Q: What surface of the target does the binder cover?

A: The target is a YbhB/YbcL family Raf kinase inhibitor-like protein from Lactobacillales. The binder, an antibody Fv, covers a patch made mostly of loops, with a little helix and strand. All structures and outcomes here are computed predictions, so experiments might tell a different story.

Q: These are the starting sequences, each numbered sequentially rather than by an antibody scheme.

Target: MQLTSTGIHNGYFDDIYGGYSDALNEIGMPTYSIPFIIEQAPADTVTYAAIFYDLDAYEVTKGFPWIHWTLANLKATTVLANSSQQSPAFVQGVNTWHSPMTDNQAAEASACYGGMTPPNRDHTYTLTVFALDCSLDLEDGFYLNQLTTAMKGHILDKAVLEAKYRQFKH

Starting design: VH: EVQLVQSGAEVKKPGSSVKVSCKASGGTLSFVYISWVRQAPGQGLEWMGVIVPFGSIWNYAQKFQGRVTITADESTSTAYMELSSLRSEDTAVYYCARTDLWQNQGPSWGQGTLVTVSS VL: NFMLTQPHSVSESPGKTVTISCTRSSGRIELANVQWYQQRPGSAPTTVIYEDDKRPSGVPDRFSGSIDSSSNSASLTISGLKTEDEADYYCQSGIGYLFIKVFGGGTKLTVL

Co-folded model of the target and the binder:
Amino acid sequence: MQLTSTGIHNGYFDDIYGGYSDALNEIGMPTYSIPFIIEQAPADTVTYAAIFYDLDAYEVTKGFPWIHWTLANLKATTVLANSSQQSPAFVQGVNTWHSPMTDNQAAEASACYGGMTPPNRDHTYTLTVFALDCSLDLEDGFYLNQLTTAMKGHILDKAVLEAKYRQFKH
Amino acid sequence: EVQLVQSGAEVKKPGSSVKVSCKASGGTLSFVYISWVRQAPGQGLEWMGVIVPFGSIWNYAQKFQGRVTITADESTSTAYMELSSLRSEDTAVYYCARTDLWQNQGPSWGQGTLVTVSS
Amino acid sequence: NFMLTQPHSVSESPGKTVTISCTRSSGRIELANVQWYQQRPGSAPTTVIYEDDKRPSGVPDRFSGSIDSSSNSASLTISGLKTEDEADYYCQSGIGYLFIKVFGGGTKLTVL
Repeated sequence: MQLTSTGIHNGYFDDIYGGYSDALNEIGMPTYSIPFIIEQAPADTVTYAAIFYDLDAYEVTKGFPWIHWTLANLKATTVLANSSQQSPAFVQGVNTWHSPMTDNQAAEASACYGGMTPPNRDHTYTLTVFALDCSLDLEDGFYLNQLTTAMKGHILDKAVLEAKYRQFKH
Repeated sequence: EVQLVQSGAEVKKPGSSVKVSCKASGGTLSFVYISWVRQAPGQGLEWMGVIVPFGSIWNYAQKFQGRVTITADESTSTAYMELSSLRSEDTAVYYCARTDLWQNQGPSWGQGTLVTVSS
Repeated sequence: NFMLTQPHSVSESPGKTVTISCTRSSGRIELANVQWYQQRPGSAPTTVIYEDDKRPSGVPDRFSGSIDSSSNSASLTISGLKTEDEADYYCQSGIGYLFIKVFGGGTKLTVL
């Protein structure tokens, strides 16, 4: 299984997918989600799940990765830009914009894609997509641990895509 | 349990600078944020800015941009607010307020520091 | 960005209940945390409500906070009013991920 994205150029996600975007929600979170394409998935794949995260956030948060997007029950192999805000058929989990690191912003505003805003330097962001043999019993607003627990025993394959986003200066 | 002890009152001339300290006693500046708030005589509370030491984040109210600098020294558990180019309307009591992100019970407030700006 | 509007003053008798309102001018009030501060004359503020409706340790349960999404407002309610509750009260909200704070203008509570 392989992942590609039309939103990546020269190893960087385009500005629109992070803090330099004009697409902000009412709490000021960037919401214009990354596009990606899944190819060569196992023939018995029923749904996909994805986790989009920033491990370099450890040096800012002093112990926590930043979860930017979680989704489950995706059936399409092409995910268009801004799909997070387009009433998608897949379900979406709460991202790390609902945390003490953002003064506990409301969970309902964070159950979607949260844009890339690396404050100290360019960060590497990781998209991991899982091909699953079933649909998962999850609703919008699920937590990452609920996703990982629901996937146990159902993962047929996975693929990883990495790119950087440039330092976001206010 | 954490007490915030601020530096003493100051009298300043217009055009000078003031630096107020805020020392956390019985706690640290790890995983906290420190706000600075002032109150002119007979007036309400006015937010000046914040420092979030663990994230290297700081933000200032637009009114104070270019005049205020907020810093923290985690090794001494002390935050600082420096206000430059002082004017008579900067006469106020200056407060620090500390919020613990993991054991949040709202801000703890320092005792306040009176800064008087007069010629 | 936005303002928080409080009544300038309220008064009520000992033993009664008072409610102080805090209305947000733009953006949804329920999406950011609201704090309430008590300030007696000549003293520093103290926190009586944080995260909309939570009390710090040592604050009596006769202090309560609430959010009303339909009026885009927060409220501080003080039941069983005591003369020691006579103070100025400030609400505070903000922009969470930037740690930006916005204060209401304050309300003078008189306990007759």

What comes of heavy-chain L to G at position 101 with light-chain L to G at position 31?

A: This candidate ranks worse than the start, which remains the running best. Both replacements remove a hydrophobic side chain, but neither design has a reliable placement on the target, so contacts cannot explain the result.

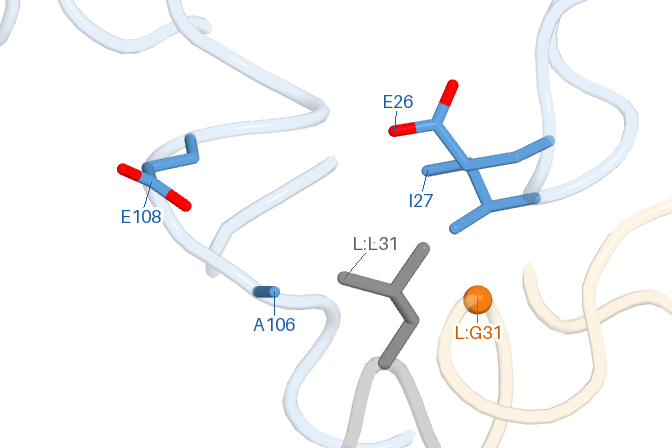
Light-chain L to G at position 31, with the old side chain gray, the new residue orange, and target E26, I27, A106 and E108 blue. These views use one predicted model apiece and draw its polar contacts as dashes; a bond that most other predictions lack is treated as absent in the text.

Q: What about light-chain L to T at position 31 and G to L at position 96?

A: The pair ranks worse. One site becomes smaller and more polar while the other gains bulk, and the binding geometry stays uncertain.

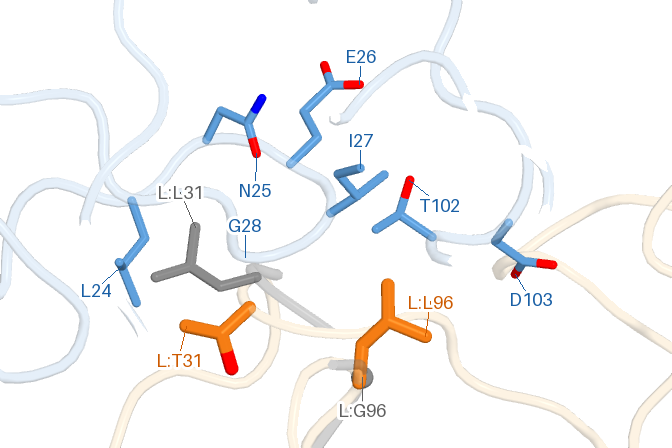
Light-chain L to T at position 31 and G to L at position 96, with the old binder overlaid on the new pose and target E26, I27, T102 and D103.

Q: And heavy-chain F to H at position 54 with light-chain G to R at position 96?

A: That also ranks worse. It introduces a more polar ring and a long, positive side chain, with no trustworthy pose to show what either meets.

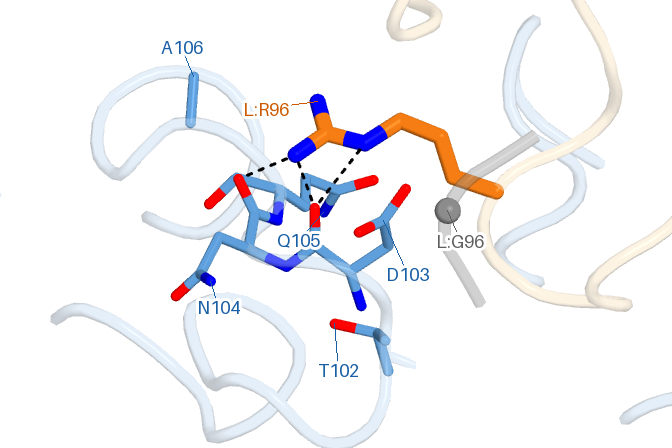
Light-chain G to R at position 96, with target T102 through A106.

Q: How do heavy-chain F to D at position 31 and W to Y at position 102 fare?

A: They rank about level with the start and are not kept. Position 102 stays aromatic while position 31 turns acidic. The contacts are unresolved, and the two effects could be small or could cancel.

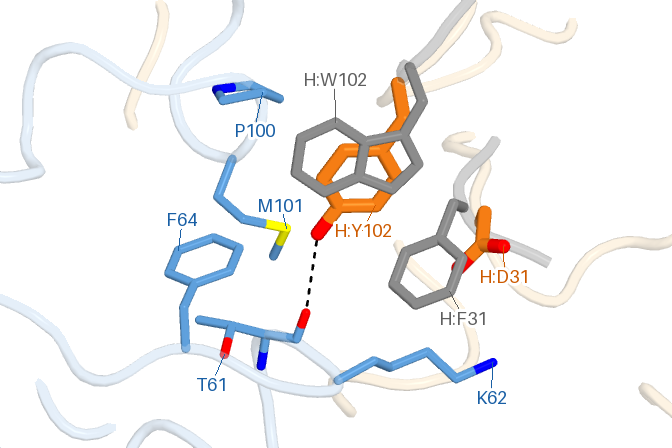
Heavy-chain F to D at position 31 and W to Y at position 102, with target T61, K62, F64, P100 and M101.

Q: What happens with light-chain R to I at position 28 and L to G at position 31?

A: The candidate ranks worse. The first light-chain binding loop loses both a positive charge and a leucine, and no dependable interface emerges.

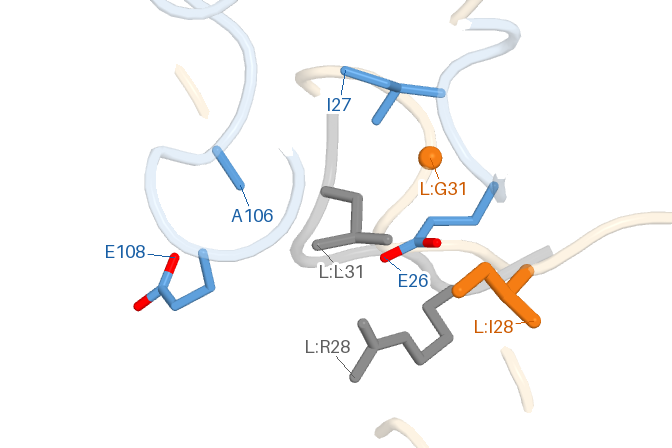
Light-chain R to I at position 28 and L to G at position 31, with target E26, I27, A106 and E108.

Q: And heavy-chain F to W at position 54 with light-chain L to G at position 31?

A: Again it ranks worse, without a settled pose. Every candidate with this glycine has fallen behind, which casts suspicion on it, though it always comes with another replacement.

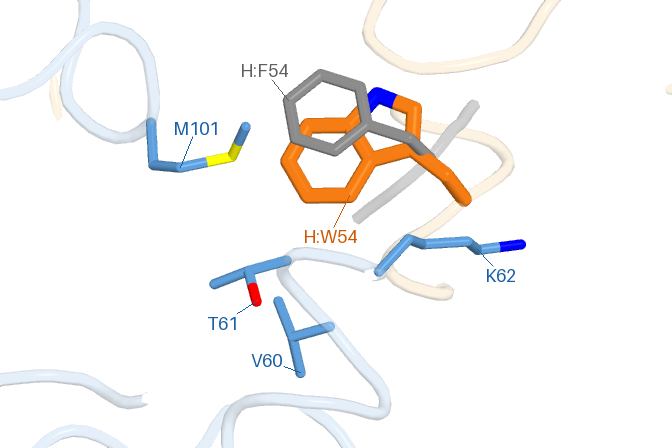
Heavy-chain F to W at position 54, with target V60, T61, K62 and M101.

Q: What about light-chain R to N at position 28 and N to K at position 33?

A: Together they rank worse. A positive charge effectively moves along the loop, but its partners on the target cannot be assigned.

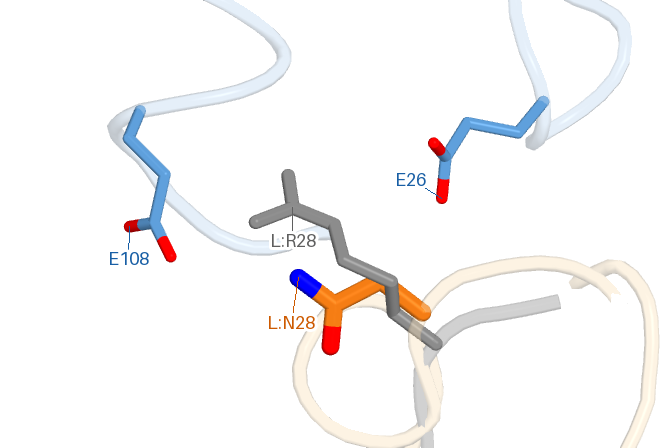
Light-chain R to N at position 28, with target E26 and E108.

Q: How does heavy-chain W to V at position 102 do alongside light-chain F to D at position 99?

A: It ranks worse than the running best. Losing two aromatic rings may cost hydrophobic burial, though the placement is too uncertain to confirm that.

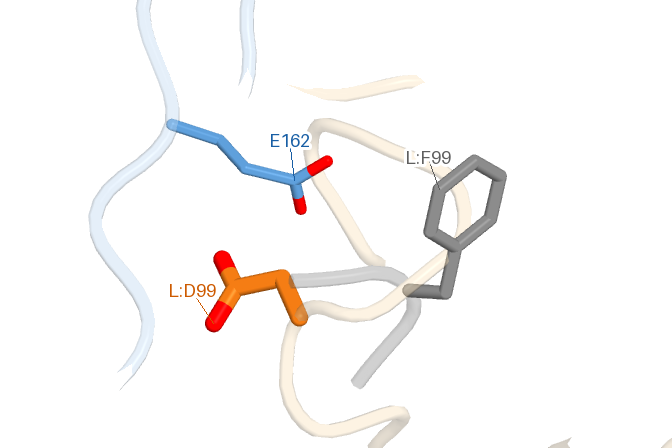
Light-chain F to D at position 99, with the old binder overlaid on the new pose and target E162.

Q: And heavy-chain W to V at position 102 with light-chain L to K at position 31?

A: This combination ranks worse too. A large ring goes and a hydrophobic site becomes charged, with no reliable contacts to separate their effects.

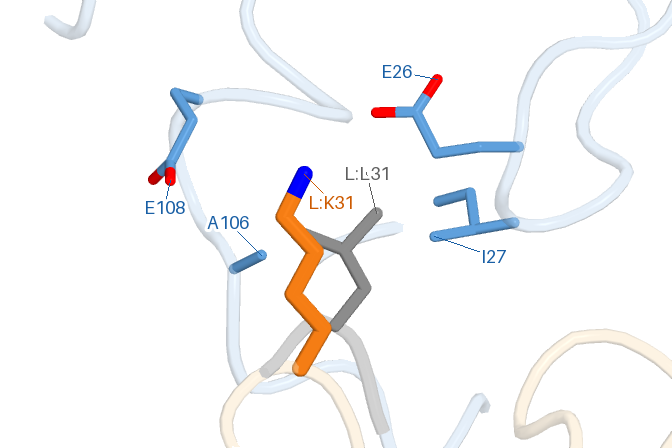
Light-chain L to K at position 31, with target E26, I27, A106 and E108.

Q: What does light-chain R to I at position 28 do alone?

A: By itself it ranks worse, so the start is still the running best. The pose remains unclear, but this isolated replacement suggests that arginine's charge or reach is useful here.

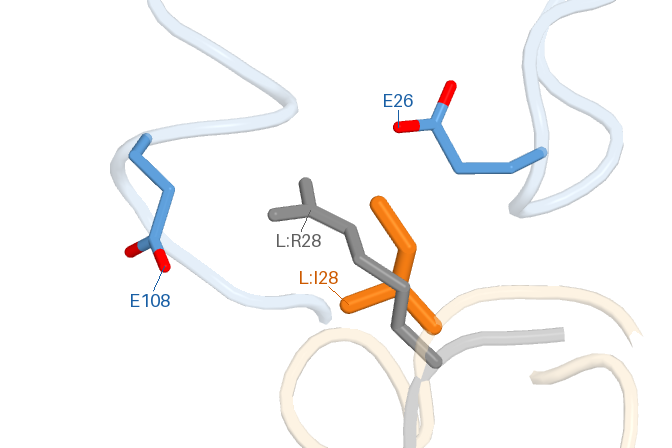
Light-chain R to I at position 28, with target E26 and E108.

Q: What about heavy-chain F to Y at position 54 and S to R at position 56?

A: This candidate ranks better and becomes the running best, carrying both replacements forward. Where the start has no dependable contacts, heavy-chain Y54 now rests against target M101 and hydrogen-bonds to its backbone, while heavy-chain R56 lies against target P119 and N120. Tyrosine's added hydroxyl and arginine's longer reach may both help anchor the loop, but neither can take the credit alone.

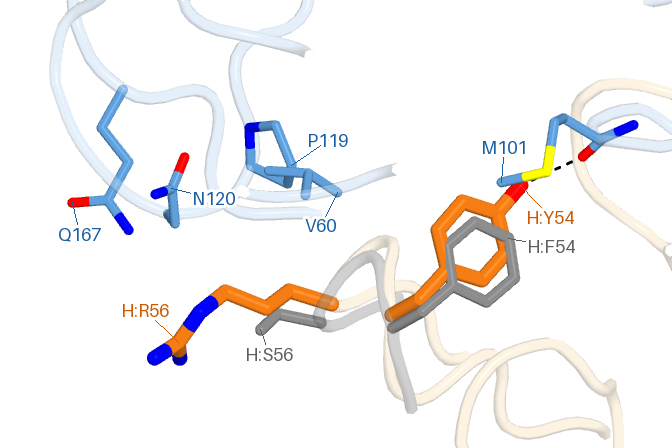
Heavy-chain F to Y at position 54 and S to R at position 56, with the old binder overlaid on the new pose and target M101, P119 and N120.

Q: And heavy-chain W to L at position 102?

A: It ranks far worse and is dropped. In the running best, heavy-chain W102 nestles against target F64 and M101; with leucine, the binder no longer has a credible placement. Leucine is hydrophobic too, so the site probably needs the broad face of an aromatic ring.

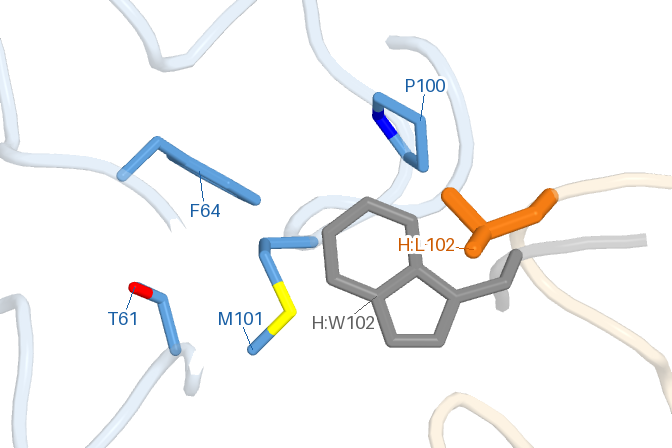
Heavy-chain W to L at position 102, with target T61, F64, P100 and M101.

Q: How do heavy-chain W to I at position 58 and light-chain E to S at position 51 fare?

A: They rank better, and both enter the running best. Heavy-chain position 58 only grazes target H170, before and after. Light-chain E51 hydrogen-bonds to target N104, whereas S51 makes no lasting contact. Elsewhere, heavy-chain N104 gains a hydrogen bond to target D103. The smaller side chains may let the interface settle differently, but this exchange of bonds does not clearly explain the gain.

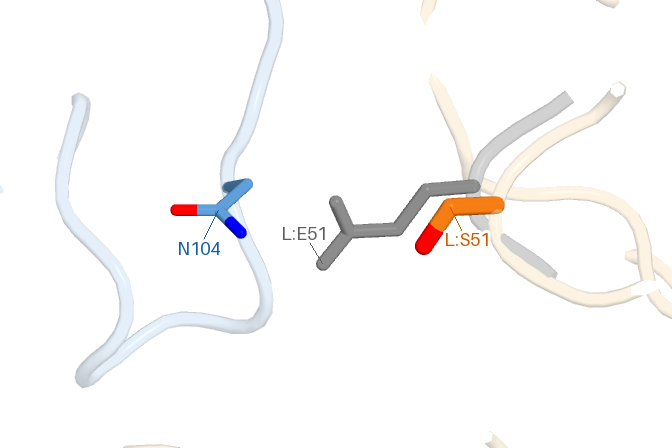
Light-chain E to S at position 51, with target N104.

Q: What comes of heavy-chain G to L at position 55?

A: The candidate ranks far better and takes over as the running best. Heavy-chain G55 only brushes target V60, P119 and H170, whereas L55 presses against target W66 and W97. Light-chain Y97 also gains packing against target I27. Leucine probably buries aromatic surface that glycine, lacking a side chain, cannot reach.

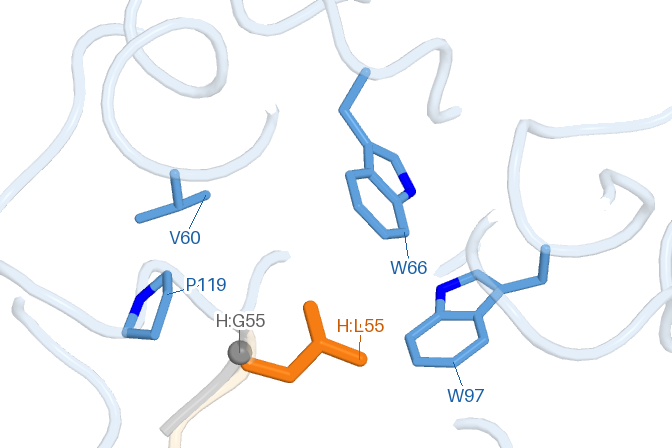
Heavy-chain G to L at position 55, with target V60, W66, W97 and P119.

Q: Which design is best overall?

A: It is the one with heavy-chain Y54, L55, R56 and I58 and light-chain S51. It ranks far better than the start, and its interface is predicted with confidence.

Its sequence: VH: EVQLVQSGAEVKKPGSSVKVSCKASGGTLSFVYISWVRQAPGQGLEWMGVIVPYLRIINYAQKFQGRVTITADESTSTAYMELSSLRSEDTAVYYCARTDLWQNQGPSWGQGTLVTVSS VL: NFMLTQPHSVSESPGKTVTISCTRSSGRIELANVQWYQQRPGSAPTTVIYSDDKRPSGVPDRFSGSIDSSSNSASLTISGLKTEDEADYYCQSGIGYLFIKVFGGGTKLTVL

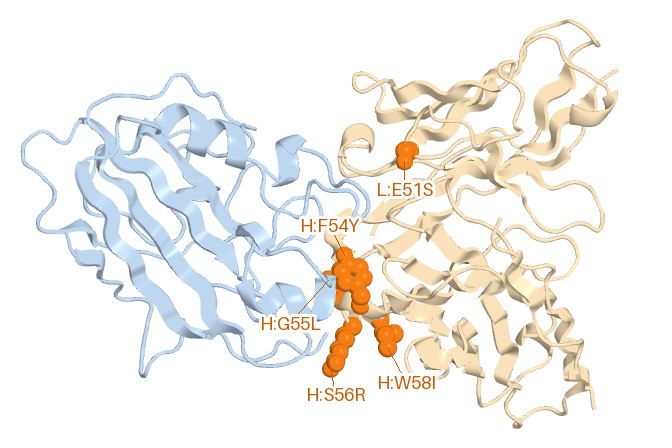
The whole final complex, with the target pale blue, the binder pale orange, and side chains that differ from the start as orange spheres.

Q: What does this target want from a binder?

A: On the heavy chain, the predictions most clearly favor a hydrophobic side chain such as leucine at position 55, against target W66 and W97, and a large aromatic at position 102, against target F64, P100 and M101. They also favor heavy-chain Y54 and R56 as a pair: a hydrogen-bonding ring at target M101 and a long side chain along target P119 and N120. Target D103 takes polar partners, forming hydrogen bonds with heavy-chain Y33 and N104 and, through its backbone, with light-chain N33.

On the light chain, they favor a positive R28, which forms salt bridges with target E26 and E108 in the final model, while L31 leans on the same residues. Light-chain Y97, never varied, spreads across target I27 through P30 and W97.

The predictions argue against leucine at heavy-chain position 102, glycine at heavy-chain position 55 and isoleucine at light-chain position 28. More tentatively, since the evidence comes only from paired replacements, they favor leaving light-chain L31, N33, G96 and F99 as they are.